# Side chains at the interface of a minibinder and a bacterial esterase

A threonine sits amid the valines and leucines of a helix in this putative bacterial esterase, offering a hydroxyl group on a largely greasy patch. Our 67-residue minibinder lays its second and third helices across that site. All structures and outcomes here are computed predictions, with nothing measured.

Target: MGHIGIEFIEKGSDFLRATLPVDQRTVQPMGILHGGASVVLAETLGSVASHLAIDDTHYAVGLEINANHIKSAREGLVTGMVTTVHLGKRTHVWDISIRNGKNQLICVSRLTMAILVVS

Starting binder: MSREKVEEAKREVVDLAEEIGDPVVLGIVAGFVRFMDELTEEGKLEKAEILLLIELAMIERLHASLQ

A model of the two together, with the target as the first chain:
């Protein structure tokens, strides 16, 4: 046990902030945050944010995501910040930024979610 | 049972993340599963199952891209 993983540290109606440890001391050398992992992180955060913003009669699925990978992270804590671009009845659009412990941008992403009715 | 479906979906997400073996992905999944456990404790079983299946699809896409 002992591993914390992603932690949702601040939640609001129009934002979400979460942290993920990237720790070379406790993990293999492959603890580097690569582009594919950054996209999974961004999309996971946006999906959670959309579900926090809707009621149980609806759910959200990803329609499209784009990402720009600015910098690699090798160790330390990275912070994902999700903020609203659009919270519509049928679509949500989120901005996601991922930053390292020096507050430098690792990745920027925009995620579009479709809002659907639970059958 | 909805609880059984949640546990099965959770197992699938964890198993695939372990197959990928990327420490960052494992960290994402660990925290995500903990959040799903919170939803389950709140009685939101259908929402938890849906979120888990969506996460599984994301991880499946990552896994396929690594092949």
């Amino acid at each position: 046990m002992g591993h914390i993983g992603i932690e949702f540290i601040e939640k609001g109606s129009d934002f979400l902030r979460a942290t993920l440890p990237v720790d070379q001391r406790t993990v293999q050398p492959m603890g580097i945050l690569h582009g594919g992992a950054s996209v999974v992180l961004a999309e996971t955060l946006g999906s959670v944010a959309s579900h926090l913003a809707i009621d149980d009669t609806h759910y959200a699925v990803g329609l499209e995501i784009n990402a720009n990978h600015i910098k690699s992270a090798r160790e330390g804590l990275v912070t994902g910040m999700v903020t609203t671009v659009h919270l519509g009845k049928r679509t949500h659009v989120w901005d996601i930024s991922i930053r390292n412990g020096k507050n430098q941008l690792i990745c920027v992403s925009r995620l579009t979610m479709a809002i659907l009715v639970v059958s | 049972m909805s609880r059984e479906k949640v546990e099965e979906a959770k197992r699938e997400v964890v198993d695939l993340a372990e197959e990928i073996g990327d420490p960052v992905v494992l960290g994402i999944v660990a925290g995500f599963v903990r959040f799903m456990d919170e939803l389950t404790e709140e009685g939101k079983l259908e929402k938890a199952e849906i979120l888990l299946l969506i996460e599984l699809a994301m991880i499946e896409r990552l896994h396929a891209s690594l092949q």

That threonine is the target's T44. Each variant is made from, and compared with, the best design so far: the incumbent.

1. How would the binder fare with K47S/L62G? Far worse than the incumbent, by prediction. On helix 3, K47 hydrogen-bonds to the backbone of target H51 and I54 and forms a salt bridge with D56, while binder L62 rests against target G36 and V40. Serine lacks lysine's reach and charge, and glycine has no side chain. The variant has no reliable pose, and either loss could be responsible.

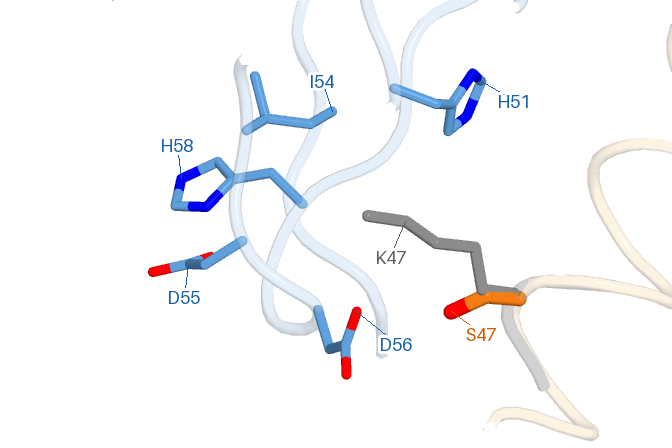
K47S overlaid on the incumbent's pose, with the old side chain gray, the new one orange and target residues, including H51, I54 and D56, blue. Throughout, dashed lines are the polar contacts of just the one model drawn; a bond that most other predictions lack is treated as absent in the text.

2. What does I28K/K47Q do to binding? The predicted effect is strongly unfavourable. I28, on helix 2, nestles among target L20, V40, L41 and T44. Lysine would probably bury a charge there, while glutamine at binder position 47 cannot keep the salt bridge. No dependable pose emerges to check either idea.

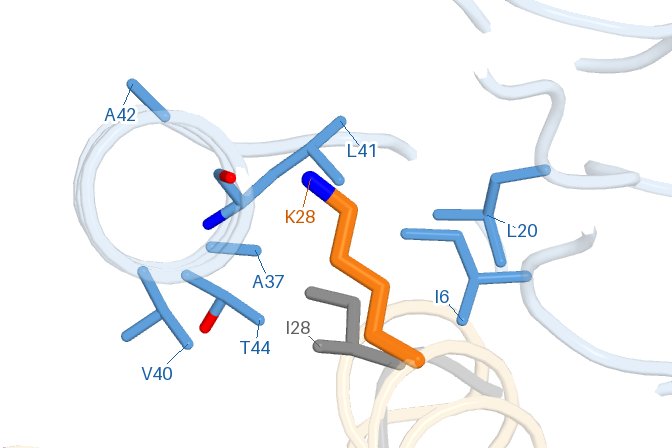
I28K overlaid on the incumbent's pose, near target L20, V40, L41 and T44.

3. Does D22N/M58A hold on as well as before? About as well, by prediction, so the incumbent stays. The binder's loop residue D22 hydrogen-bonds to target H34, which asparagine only grazes. On helix 3, M58 lies against target E43 and T44, and alanine keeps only the E43 contact. Neither original side chain seems essential.

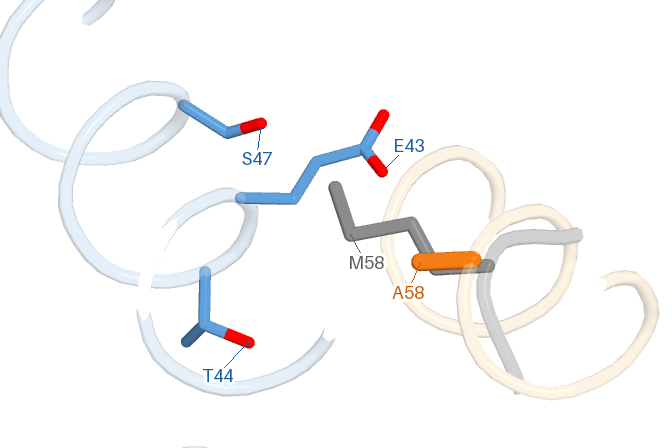
M58A beside target E43, T44 and S47.

4. Is binding preserved, improved or reduced by I28F/F35P? Predicted binding is greatly reduced, and the binder cannot be placed with confidence. Phenylalanine may crowd the pocket that I28 fills. Proline removes the ring that binder F35 sets against target F8 and V48, and may also distort helix 2.

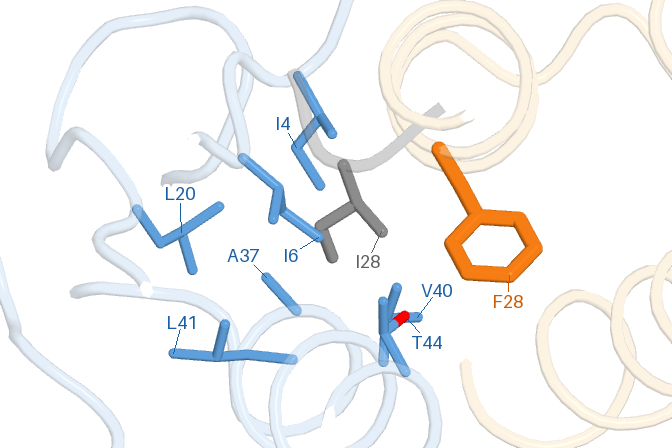
I28F among target L20, V40, L41 and T44.

5. Does F35L/E55I make a weaker binder? Yes, it is predicted to be much weaker. Leucine offers target F8 and V48 less surface than phenylalanine, and isoleucine cannot replace the hydrogen bond from E55, on helix 3, to target T44. With the pose uncertain, both explanations remain inferences.

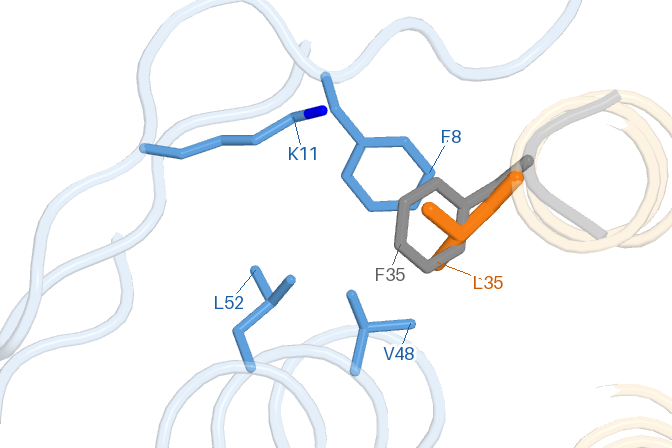
F35L overlaid on the incumbent's pose, near target F8, K11, V48 and L52.

6. Would skipping P23V/I28F mean missing a better binder? No, predicted binding declines, and the pose is unreliable. P23, at the start of helix 2, has no consistent target contact in the incumbent. I28F again accompanies a loss, which suggests a poor fit for the ring, though replacing proline could matter too.

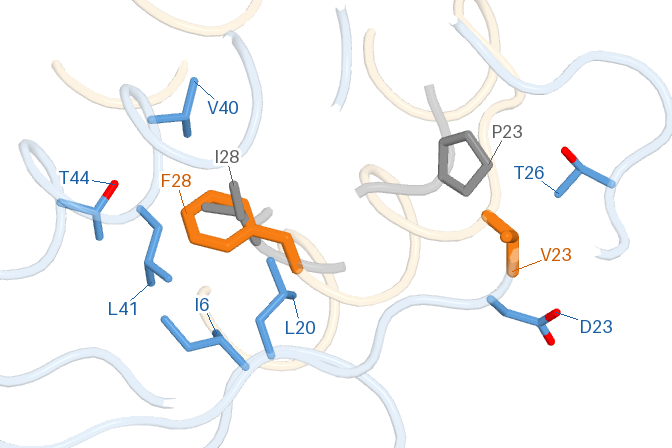
I28F and P23V, with target residues including L20, D23, T26 and V40.

7. How would a binder carrying R34Y/K47T compare with the incumbent? It is expected to do far worse. R34, on helix 2, hydrogen-bonds to the backbone of target I4 and I6. Tyrosine is unlikely to reproduce those bonds, and threonine seems too short to reach the target loop that K47 holds. No trustworthy pose shows where the new side chains go.

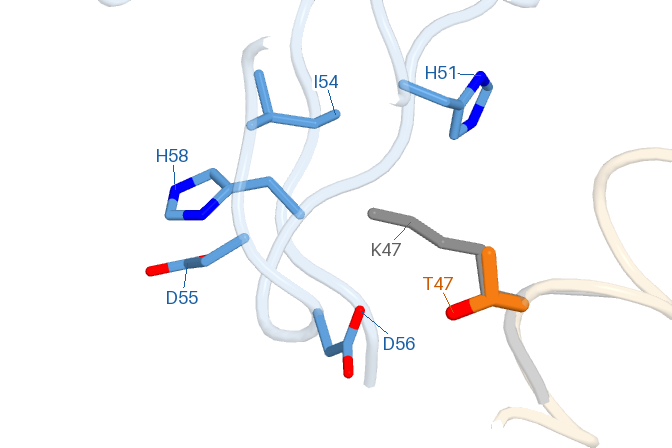
K47T overlaid on the incumbent's pose, near target H51, I54 and D56.

8. What is the effect of D22Y/K44H? Modelled binding suffers. Tyrosine loses D22's contact with target H34, while binder loop position 44 only brushes target D56 with either side chain. Elsewhere, binder I28 and M58 lose contact with target T44, and binder I54 with target V61. Since asparagine at position 22 is tolerated, this wider loosening may matter more than the missing hydrogen bond.

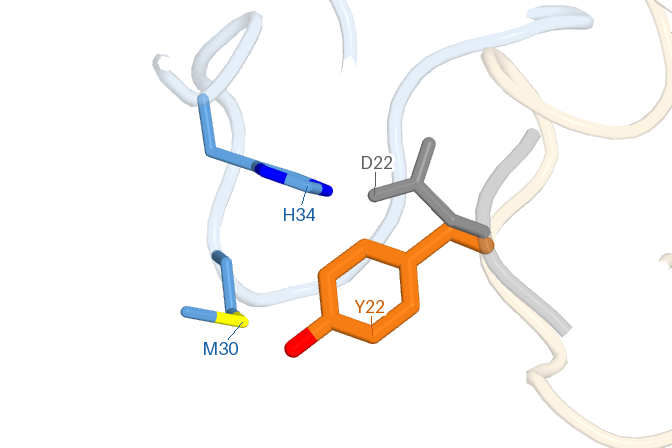
D22Y beside target M30 and H34.

9. Does R34V/K44E keep its grip on the target? No, its predicted hold is far weaker, with no settled pose. Valine cannot make R34's side-chain hydrogen bonds to the target backbone, and glutamate at binder position 44 may repel nearby target D56.

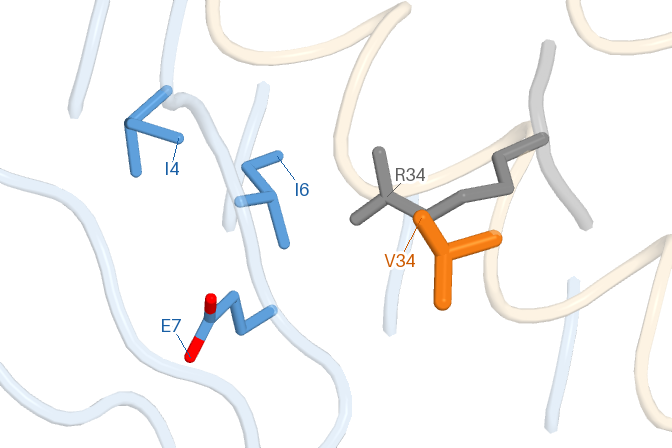
R34V beside target I4, I6 and E7.

10. Does I50Y/M58N preserve, improve or reduce binding? It improves predicted binding and becomes the incumbent. On helix 3, Y50 keeps isoleucine's contact with target Y59 and also reaches V118. Binder N58 lies against target V40 and E43, adding hydrogen bonds to the V40 backbone and T44 where methionine only packed. Binder V24 also gains contact with target G31 and I32. Broader packing and better polar pairing may both help.

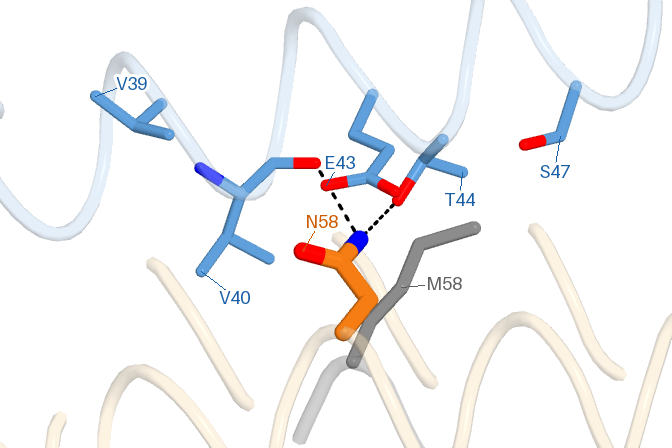
M58N beside target V40, E43 and T44.

11. Does V24G/F35I weaken the binder? Yes, predicted binding falls sharply. V24, on helix 2, fits against target G31, I32, L33 and A37, whereas glycine merely skims L20. Binder I35 still meets target F8 but misses V48, and binder P23 loses target G31. Thinner hydrophobic packing is a plausible cause.

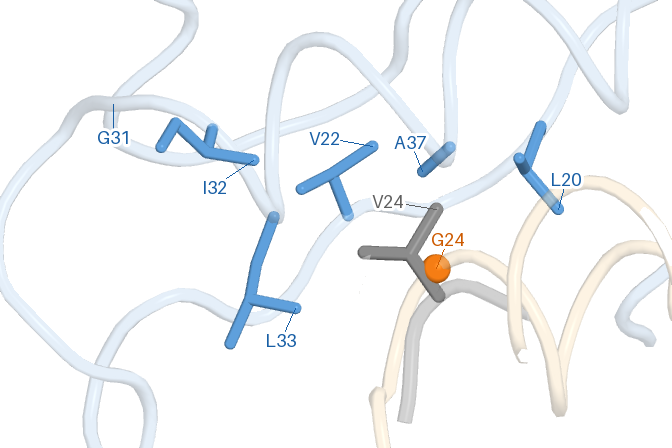
V24G near target G31, I32, L33 and A37.

12. Would leaving out L51M/L62Y mean missing a better binder? Yes, it is predicted to bind better, and both mutations carry forward. On helix 3, L51 touches target S47 and H51, while flexible methionine meets V48 and H51. Binder Y62 keeps leucine's contacts with target G36 and V40 and adds packing and a hydrogen bond to H34. Together these changes apparently outweigh a lost contact between binder V24 and target I32.

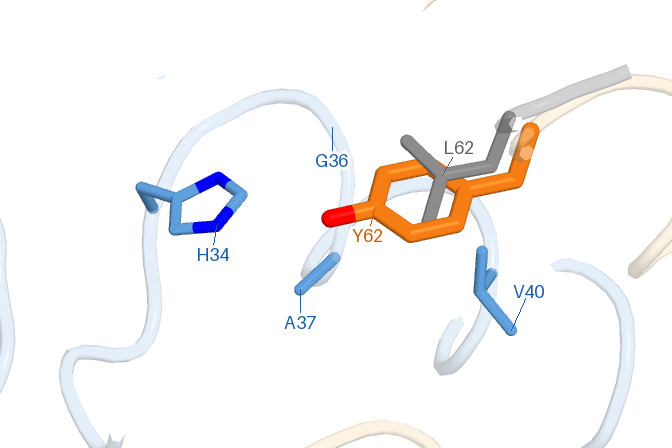
L62Y beside target H34, G36 and V40.

13. How would the binder fare with G27M/Y62L? Far worse, by prediction. G27, on helix 2, makes a backbone-to-backbone hydrogen bond with target I6. Methionine loses it and only brushes target I4 and G5, perhaps because a side chain blocks the close approach. Back at binder position 62, leucine retains only target V40, and binder P23 loses target G31.

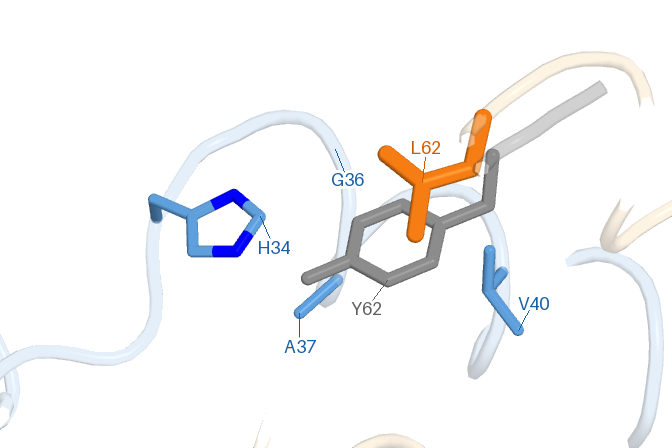
Y62L beside target H34, G36 and V40.

14. How does E46H/E55D affect binding? The computed effect is strongly unfavourable, and the pose is uncertain. On helix 3, E46 rests against target V118, and histidine may fit differently. Aspartate keeps E55's charge but may be too short to bond with target T44.

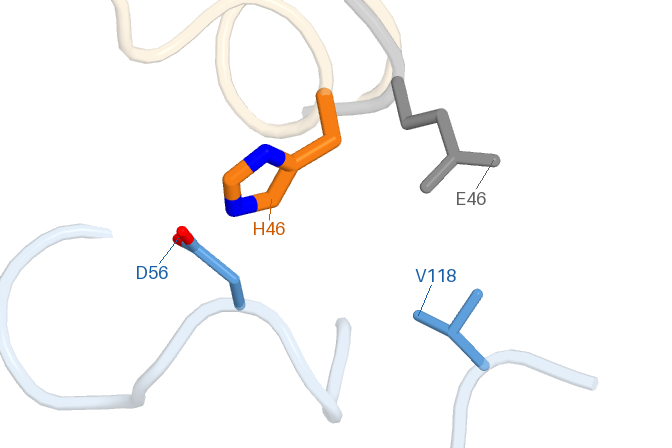
E46H near target D56 and V118.

15. Does E46R/I54D hold on as well as the incumbent? Yes, and better by prediction, so it takes over. Binder R46 lies against target V118, as glutamate did. Further along helix 3, D54 trades isoleucine's packing against target V61 for hydrogen bonds to S47 and the G62 backbone. Those bonds are a plausible source of the gain, although neither mutation is tested alone.

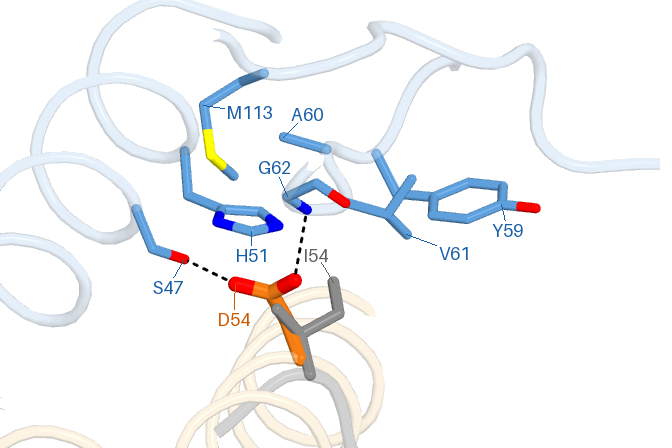
I54D beside target S47, V61 and G62.

16. Is binding preserved, improved or reduced after I28K/R61H? Predicted binding is greatly reduced, with no reliable pose. Lysine again brings charge to a hydrophobic pocket. On helix 3, the shorter and mostly neutral histidine is unlikely to sustain R61's salt bridge with target E43.

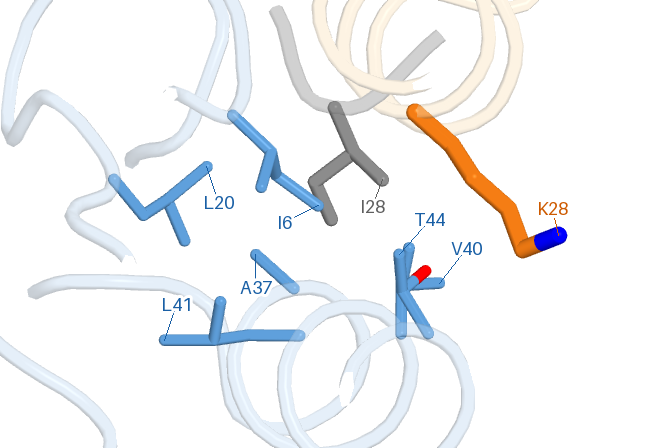
I28K among target L20, V40, L41 and T44.

The best design overall is variant 15, which carries E46R/I50Y/L51M/I54D/M58N/L62Y. It is predicted to bind far better than the start, with a confidently modelled interface.

Final binder: MSREKVEEAKREVVDLAEEIGDPVVLGIVAGFVRFMDELTEEGKLRKAEYMLLDELANIERYHASLQ

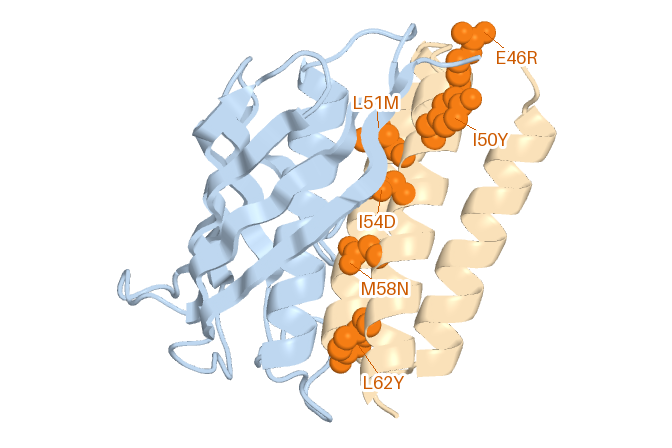
The final complex, with the target pale blue, the binder pale orange and side chains that differ from the start as orange spheres.

What does this target want from a binder? On helix 2, the predictions favour a close, mostly hydrophobic fit: valine at 24, glycine at 27 against the target backbone, isoleucine in the pocket at 28, and phenylalanine at 35. They also favour long, positive side chains, with binder R34 and K47 bonding to the backbone of target loops and R61 pairing with target E43.

Along helix 3, they favour a polar middle, where binder E55 and N58 hydrogen-bond to target T44, and binder D54 to target S47 and G62. Binder R46, Y50, M51 and Y62 supply the packing on either side, though Y62's bond to target H34 is absent from the final model.

The predictions argue against charge or a large ring at binder position 28, bulk at 27, shorter side chains at 24, 35, 47 or 55, and giving up arginine at 34. Because every variant pairs two mutations, each preference for a single position is an inference.